The target is the bacterial large ribosomal subunit protein bL28.

Target sequence: MSRECAVTEKKPMSGHNVSHANNKTKRRFDVNLQNVSLYSEKLKRSISLRVTNHGLRTIEHNGGIDAYVLSTPASKLSLIMRDLKKKLKSA

Starting antibody Fv, with the heavy and light chains each numbered sequentially: VH: EVQLVESGGGLVKPGGSLKLSCTASGFTFSNSFMSWVRQTPEKRLEWVAFINRLSKYKYYPDTVKGRFTISRDNAENTLYLQMSSLKSEDTAIYYCAREHDGLYDYWGLGTTLTVSS VL: DIQMTQSPSSLSASLGGRVTITCKASQDIDDKLAWYQHKPGKGPRLLIHYASTLQPGIPSRFSGSGSGRDYSFSISNLEPEDVATYYCLQNERGNSFGAGTKLELK

Structure prediction before any mutation:
Amino acid sequence: MSRECAVTEKKPMSGHNVSHANNKTKRRFDVNLQNVSLYSEKLKRSISLRVTNHGLRTIEHNGGIDAYVLSTPASKLSLIMRDLKKKLKSA
Amino acid sequence: EVQLVESGGGLVKPGGSLKLSCTASGFTFSNSFMSWVRQTPEKRLEWVAFINRLSKYKYYPDTVKGRFTISRDNAENTLYLQMSSLKSEDTAIYYCAREHDGLYDYWGLGTTLTVSS
Amino acid sequence: DIQMTQSPSSLSASLGGRVTITCKASQDIDDKLAWYQHKPGKGPRLLIHYASTLQPGIPSRFSGSGSGRDYSFSISNLEPEDVATYYCLQNERGNSFGAGTKLELK
């Protein structure tokens, strides 16, 4: 659906620089996204997300997907992560 | 193209032990969460074990906790279920299933365990 | 734990007919409900997820609906290959299966 990282919501950059620089920046950003499955202990199920390697390390550093989502303000979460936060609060 | 093939079922006396195997093909086994689900003689479906990709997290319902152990060998694309202290209520067809987004999207054909005197 | 109450336990219907099976959850499951078909000697087959979304390759004569705690599954234009046991599954918190509905042809 979205090519944005579920953790950071960064979009591919565009700019007015030479087209080669813009293309390289977009290709680097897109290559950094990966599909991962993360387990929610509170919901007792897996959740599929598109994240950067940085985003995945951020989730792991916070102690997993549940802890990350619960400790992060909704305004900084992707739509998928906001939905997850709502469900985790009602668990 | 996704295939899951269970084996190792049989007839066991109460208190006995048995190990089931499930060989996977047609997908990247090491990137998948896996479960065992059983169908009782009354035709009920019950989840019995879950394992994450790297075996860091394993979960069981209270009915089998302490008696069943799920494991996997990602190099051999194989899922296992070690069962001990078997009871008559463990009699069932055991299915290996791939879990995705909280659903079992692919299942094997099942292997039958009968626990009887 | 979320309990799923599936009814009826068995059905008998004619070829070309229509049947409806229901599942009621003990609490709101936010459309996280799936329907499975199970035939002897085979593994269960996922037909519908998220209450109403058909899996690829599943005929449109299978349908699902519902919300909150109350969900329905229907098969129209019944065919001989539809003889099976059907199960609902909630996947909002862990998972729980309904008790199943055995479908037979008259």

All the structures and effects that follow come from computation, and none has been measured in an experiment.

## Round 1: Heavy 99

We begin with heavy E99I, in CDR-H3, which is predicted to weaken binding. The substitution trades a charged glutamate for a branched hydrocarbon. Neither the starting design nor this variant can be placed reliably on the target, so we have no contacts to explain the result. The starting design remains our template, the best design so far, on which the next round builds.

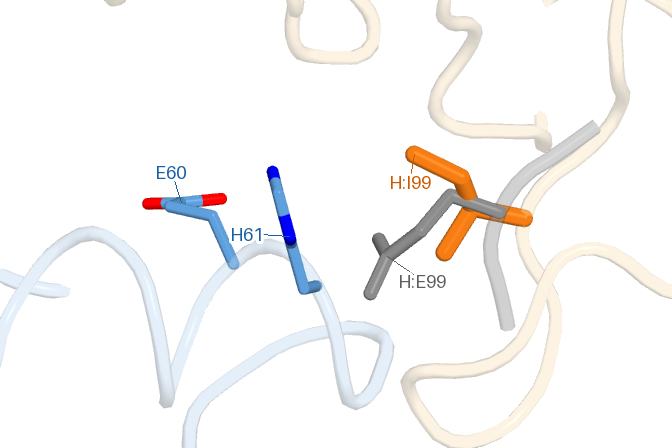
Heavy E99I near target Glu60 and His61, with the old binder laid onto the new pose, the old side chain in gray, the new one in orange and target residues in blue. Dashes in these pictures mark polar contacts in a single prediction; a bond that most other predictions lack is treated as absent in the text.

## Round 2: Heavy 100

Next door, heavy H100T is predicted to be harmful. A histidine ring gives way to the smaller threonine, but the binding position is uncertain both before and after, so the cause is unclear. We keep His100.

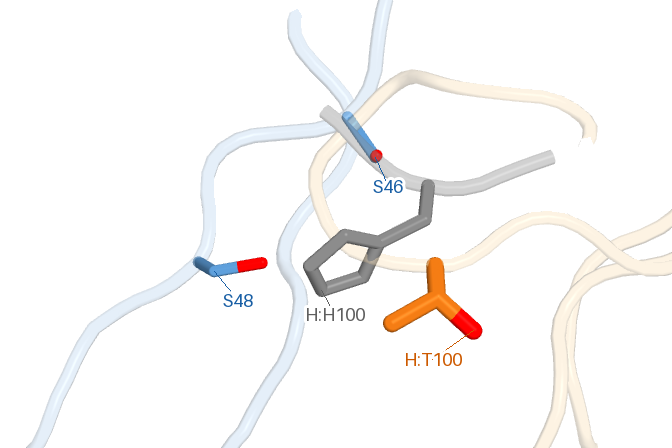
Heavy H100T, shown with target Ser46 and Ser48.

## Round 3: Light 32

Light K32R, in CDR-L1, is predicted to strengthen binding. We now have a pose clear enough to read, and the new arginine lies against target Arg45. That may seem odd, since both are positive. However, arginine spreads its charge over a flat guanidinium group that can stack against another, which the tip of lysine cannot do. Such packing may outweigh the repulsion here. This variant becomes the template.

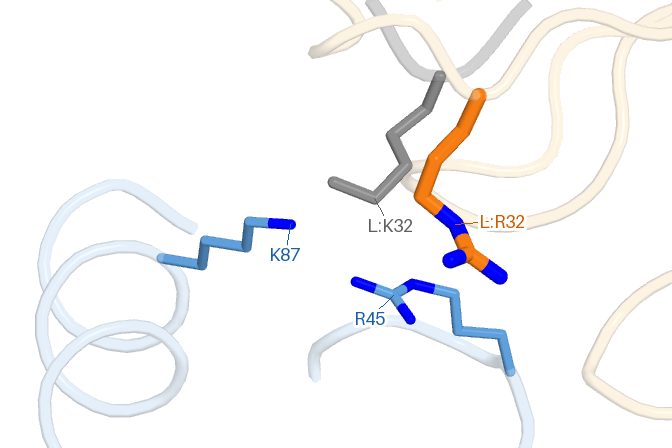
Light K32R, shown with target Arg45 and Lys87.

## Round 4: Heavy 101 and light 94

Together, heavy D101P and light G94E are predicted to weaken binding severely. In the template, heavy Asp101 in CDR-H3 hydrogen bonds to target Ser48, while light Gly94 in CDR-L3 pairs its backbone with that of target Leu43. The variant has no dependable pose. Proline cannot reproduce the aspartate's hydrogen bond, and glutamate may resist a backbone shape that comes easily to glycine. Either could be responsible, and we keep neither.

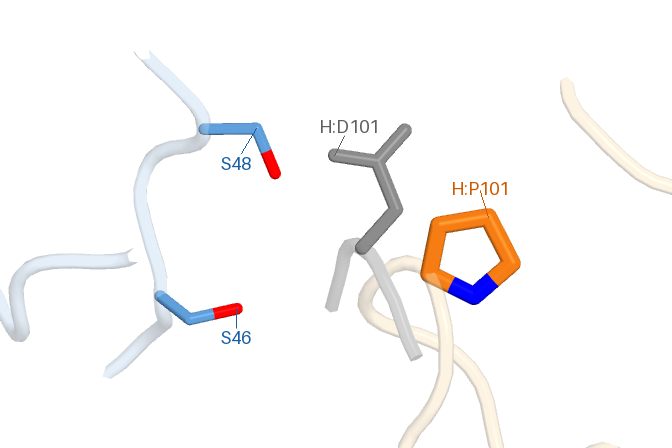
Heavy D101P with target Ser46 and Ser48, the variant laid onto the earlier design's pose.

## Round 5: Heavy 33 and 52

The pair heavy F33N and heavy N52S is predicted to be helpful. Phe33, in CDR-H1, rests against target Ser37 and Ser46, and the asparagine that replaces it forms a hydrogen bond to Ser37. An amide seems a natural partner for a strand surface lined with hydroxyl groups. Position 52, in CDR-H2, makes no consistent contact with either side chain. The visible change is therefore at 33, although we cannot separate the effects. Both substitutions enter the template.

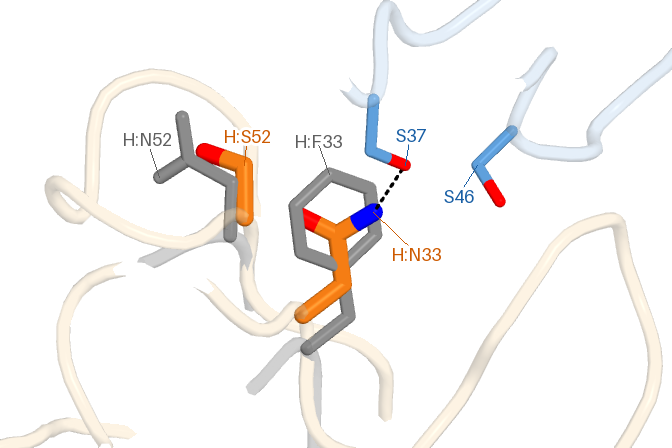
Heavy F33N and N52S, shown with target Ser37 and Ser46.

## Round 6: Heavy 57

Heavy Y57H, in CDR-H2, is predicted to be harmless, leaving binding about where it is. The tyrosine only grazes target Tyr39 and Glu41, and the histidine grazes just Glu41. Elsewhere, light Arg32 is no longer close to the like charge of target Lys87, with no evident net benefit. Exchanging one loosely engaged ring for another apparently matters little in this setting, and the template keeps its tyrosine.

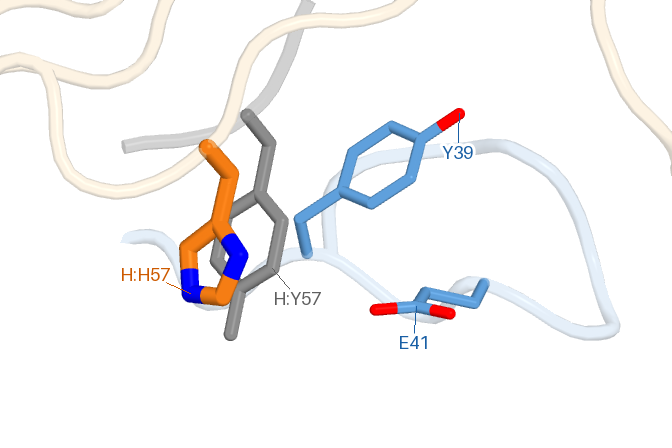
Heavy Y57H, shown with target Tyr39 and Glu41.

## Round 7: Heavy 33 and light 94

With heavy N33S and light G94D, binding is predicted to weaken. Locally, both look attractive. Heavy Ser33 hydrogen bonds to target Ser46 as well as Ser37, and light Asp94 lies against target Lys44 and forms a salt bridge with it. Heavy Asn31 also picks up contacts with target Gln34, Val36 and Ser37.

But look at what goes. The backbone hydrogen bonds from light Gly94 to target Leu43 and Lys44 disappear, as do the backbone hydrogen bond between light Asn91 and target Arg45 and the packing of light Glu92 against target Lys87. My inference is that the close fit of CDR-L3 is worth more than the new salt bridge, though the heavy substitution may share the blame. The template stays as it is.

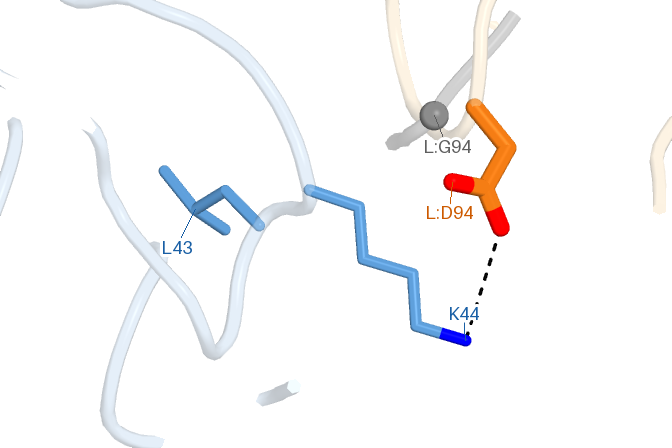
Light G94D, shown with target Leu43 and Lys44.

## Round 8: Light 91

On its own, light N91P is predicted to be harmful. Asn91, in CDR-L3, makes a backbone hydrogen bond with target Arg45, whereas proline only brushes that residue. Light Gly94 also loses its backbone bond to target Lys44, and heavy Asn33 its bond to target Ser37, although heavy Tyr57 settles against target Tyr39. Proline restricts the backbone and lacks an amide hydrogen, so it probably disturbs the shape that this loop presents. We retain the asparagine.

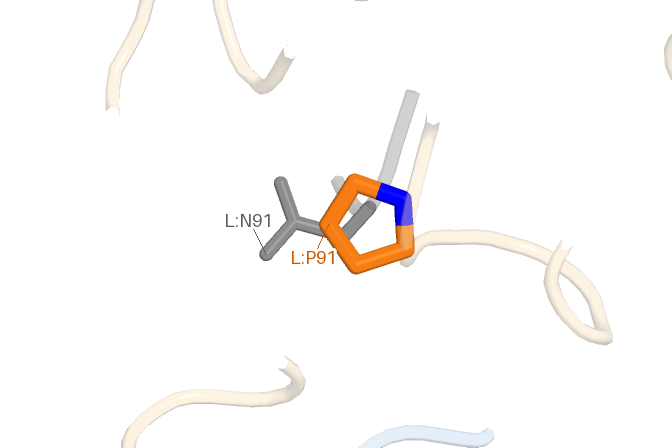
A close-up of light N91P, with no target residue near enough to be drawn.

## Round 9: Heavy 57 and 59, light 95

Combining heavy Y57H, heavy Y59V and light N95Q is predicted to strengthen binding. In CDR-H2, Tyr59 lies against target Tyr39 and Glu41 and hydrogen bonds to the latter. Valine keeps only the Tyr39 contact, but heavy His57 now rests properly against that ring too. Light Gln95, in CDR-L3, just reaches target Lys44, where the shorter asparagine has no lasting contact. Light Arg32 again moves away from target Lys87.

Recall that Y57H alone makes little predicted difference, so the gain seems to need at least one of its companions. Perhaps a smaller residue at 59 lets the histidine approach. All three go into the template.

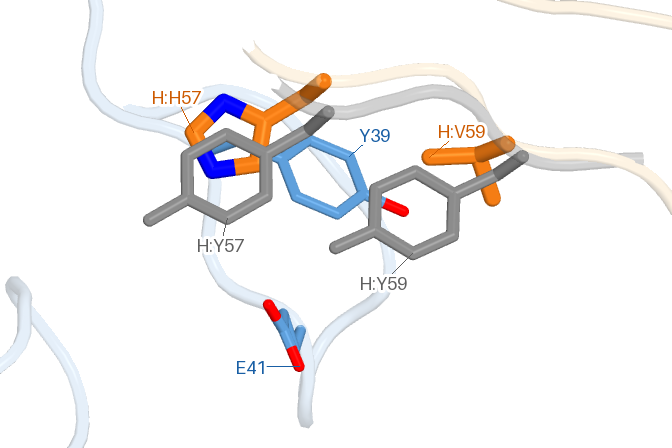
Heavy Y59V and Y57H, shown with target Tyr39 and Glu41.

## Round 10: Heavy 99 and 101, light 92

Heavy E99S, heavy D101T and light E92Y are together predicted to be very harmful, and the variant cannot be positioned with any confidence. In the template, heavy Glu99 hydrogen bonds to target Ser46, and heavy Asp101 sits at the fringe of target Ser46 and Ser48. Light Glu92, in CDR-L3, forms salt bridges with target Arg45 and Lys87, along with a backbone hydrogen bond to Arg45 and packing against Lys87.

Every one of these substitutions removes a negative charge from a binder facing a basic protein. The salt bridges of Glu92 look like the costliest loss, but this round cannot establish that. The acidic residues all stay.

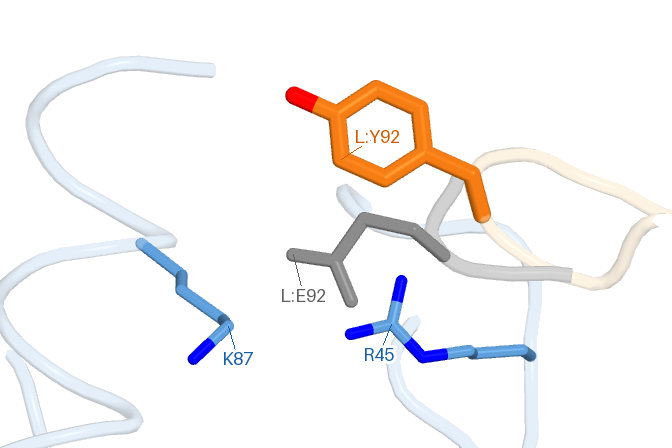
Light E92Y, shown with target Arg45 and Lys87.

## Round 11: Heavy 59 and 101

Weaker binding is predicted for heavy V59M with heavy D101L. Methionine lies against target Tyr39 just as valine does, so its extra length buys no new partner. Leucine gives up the aspartate's marginal contact with target Ser46 and Ser48, and heavy Asn33 loses its hydrogen bond to target Ser37. A hydrophobic residue may be a poor match for the edge of this polar patch, or the methionine may unsettle its surroundings. Neither is carried forward.

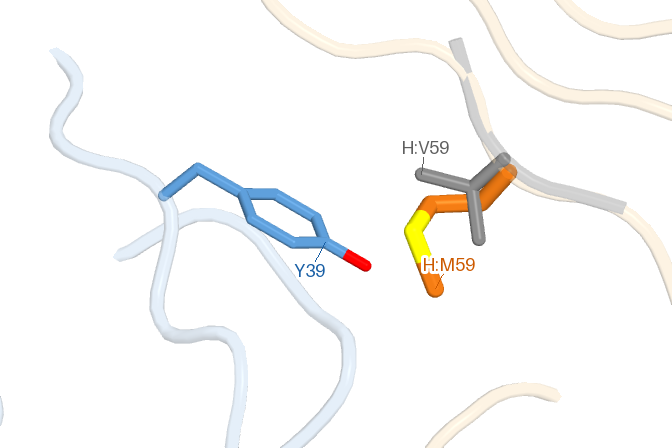
Heavy V59M with target Tyr39, the old binder laid onto the new pose.

## Round 12: Heavy 50 and 103

Heavy F50G and heavy L103P, made together, are predicted to be helpful. Phe50, in CDR-H2, presses against target Tyr39, which glycine hardly reaches. Position 103, in CDR-H3, has no regular target contact before or after.

The binder, however, settles into a different position. Heavy Asn33 now meets target Tyr39 and hydrogen bonds to Ser46, and the framework residue heavy Trp47 comes against target Lys44, while light Asp30 gives up its packing against target Lys87. Removing the phenyl ring plausibly lets the neighboring residues move in, though the proline could also contribute by shaping its loop. The template takes both substitutions.

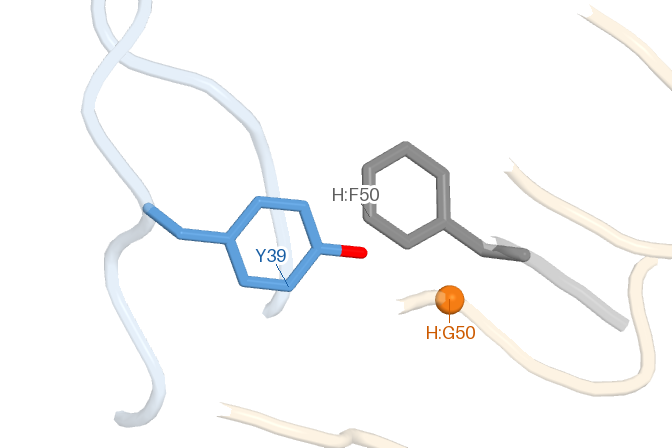
Heavy F50G, shown with target Tyr39.

## Round 13: Heavy 35 and 52, light 30

The combination of heavy S35A, heavy S52R and light D30S is predicted to weaken binding sharply, and it leaves no trustworthy pose. Heavy Ser35, in CDR-H1, has no persistent target contact, but heavy Ser52 now sits against target Tyr39, where arginine may be too large. Light Asp30, in CDR-L1, forms a salt bridge with target Lys87, despite lying near the like charge of target Asp83, and serine cannot supply that bridge. Crowding and the loss of negative charge are both plausible causes. We leave the template alone.

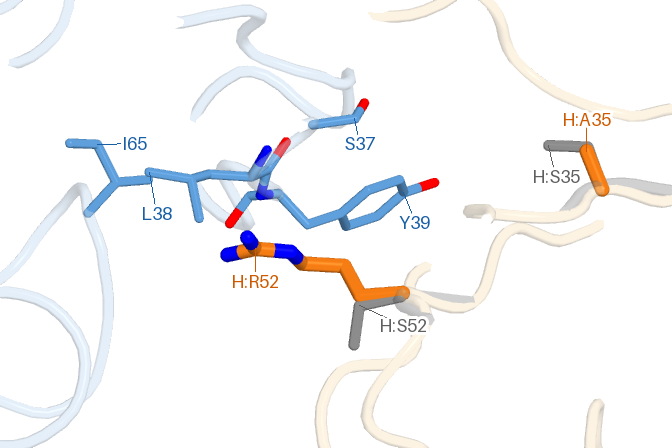
Heavy S52R and S35A with target Ser37, Leu38, Tyr39 and Ile65, the variant laid onto the earlier design's pose.

## Round 14: Heavy 59 and light 32

For heavy V59F with light R32D, the prediction is a large loss of binding. Light Asp32 does what simple electrostatics suggests, replacing the repulsion from target Arg45 and Lys87 with salt bridges, but the arginine's packing against Arg45 goes. Heavy Val59, which in this template touches target Tyr39, Glu41 and Lys44, becomes a phenylalanine that touches only Tyr39.

The binder also moves. Heavy Asn31 gains contacts with target Gln34, Val36 and Ser37, while heavy Asn33 loses its Ser37 hydrogen bond and its Tyr39 packing, and heavy Trp47 leaves target Lys44. The new salt bridges apparently cannot make up for the altered fit, whichever substitution causes it. Both are dropped.

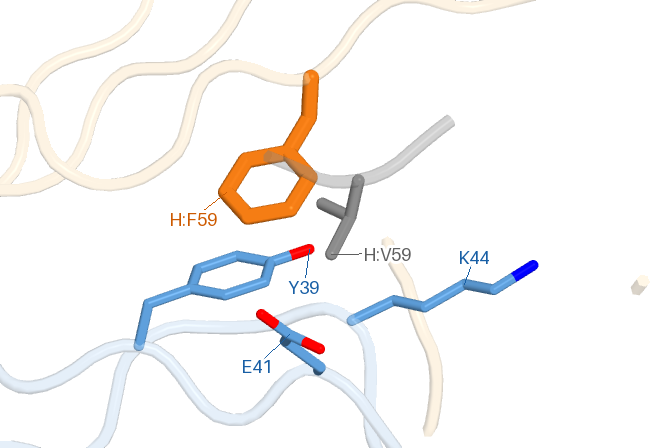
Heavy V59F, shown with target Tyr39, Glu41 and Lys44.

## Round 15: Heavy 54

Heavy L54N, in CDR-H2, is predicted to strengthen binding. Leucine makes no sustained contact with the target, and asparagine only skims target Glu60. A polar amide may be more comfortable than a hydrocarbon beside that charged helix residue, but so faint a contact does not really explain the gain. Asn54 joins the template.

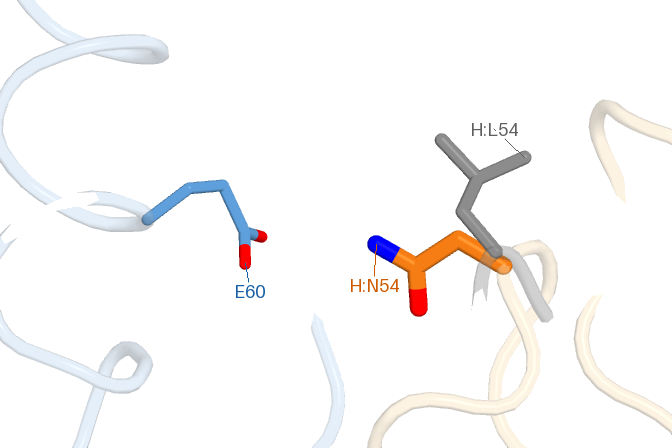
Heavy L54N, shown with target Glu60.

## Round 16: Heavy 33 and 59

Heavy N33E paired with heavy V59Y is predicted to be strongly harmful. Glu33 still hydrogen bonds to the target Ser37 and Ser46 side chains, but it lacks the asparagine's bond to the Ser37 backbone and its packing against Tyr39. Tyr59, like phenylalanine before it, keeps target Tyr39 and loses Glu41 and Lys44.

As the binder repositions, light Gly94 gains a backbone bond to target Lys44. Meanwhile heavy Trp47 parts from Lys44, heavy Ser52 parts from Tyr39, and heavy His57 loses a hydrogen bond to Glu41. The longer side chains probably fit poorly in this closely seated region, and we take neither.

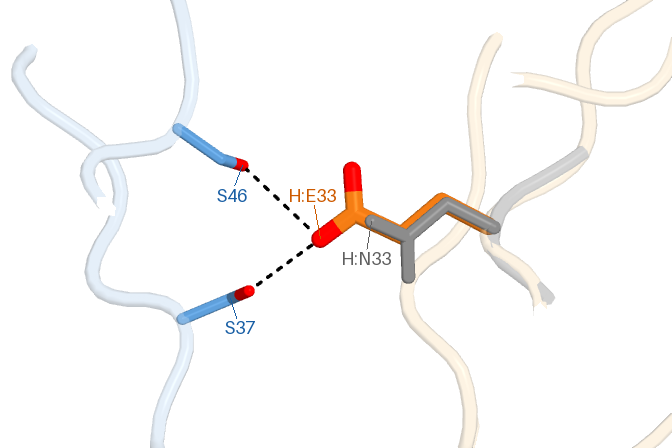
Heavy N33E with target Ser37 and Ser46, the old binder laid onto the new pose.

## What the target asks of a binder

The best design overall is the template from round 15: VH: EVQLVESGGGLVKPGGSLKLSCTASGFTFSNSNMSWVRQTPEKRLEWVAGISRNSKHKVYPDTVKGRFTISRDNAENTLYLQMSSLKSEDTAIYYCAREHDGPYDYWGLGTTLTVSS VL: DIQMTQSPSSLSASLGGRVTITCKASQDIDDRLAWYQHKPGKGPRLLIHYASTLQPGIPSRFSGSGSGRDYSFSISNLEPEDVATYYCLQNERGQSFGAGTKLELK

It carries heavy F33N, F50G, N52S, L54N, Y57H, Y59V and L103P, together with light K32R and N95Q. It is predicted to bind far better than the starting design, with moderate confidence in the modelled interface.

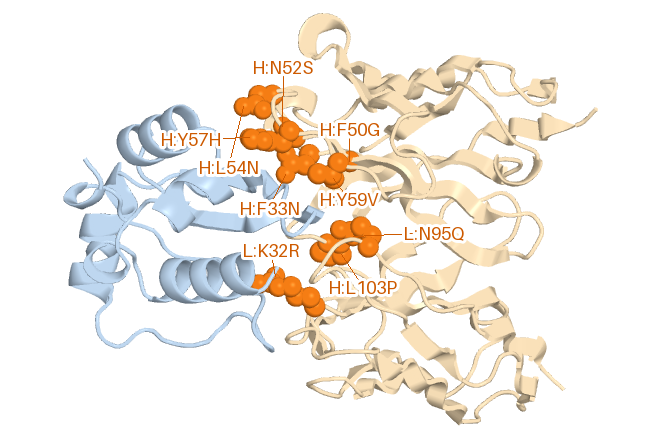
The whole final complex, with the target in pale blue, the binder in pale orange and the side chains that differ from the start as orange spheres.

On the heavy side, the predictions favor compact residues around target Tyr39 and polar partners for the nearby serines. Heavy Asn33 hydrogen bonds to target Ser37 and Ser46, and heavy Glu99 to Ser46. Heavy Asn33, Ser52, His57 and Val59 gather around Tyr39, with glycine at 50 apparently leaving room, and His57 also bonds to target Glu41. The framework helps hold target Lys44, through packing by heavy Trp47 and a backbone hydrogen bond from heavy Tyr60. At the rim, asparagine is preferred to leucine at heavy 54.

On the light side, the predictions favor acidic residues at 30 and 92, both pairing with target Lys87 and the latter also with Arg45, and arginine over lysine at 32, lying against Arg45. Light Arg93 rests on target Leu43 and Ala91 and hydrogen bonds to Ser90 and the Lys87 backbone. Light Gly94 and Gln95 bond to the target backbone at Leu43 and Lys44, respectively.

The predictions argue against proline at light 91. Less firmly, since these changes come in combinations, they argue against replacing light Gly94 with an acid, stripping the acidic residues from CDR-H3 or the light chain, and putting long or bulky side chains back at heavy 33, 52 and 59. Above all, they favor preserving the close fit along target residues 37 to 46, even when a substitution offers a new salt bridge.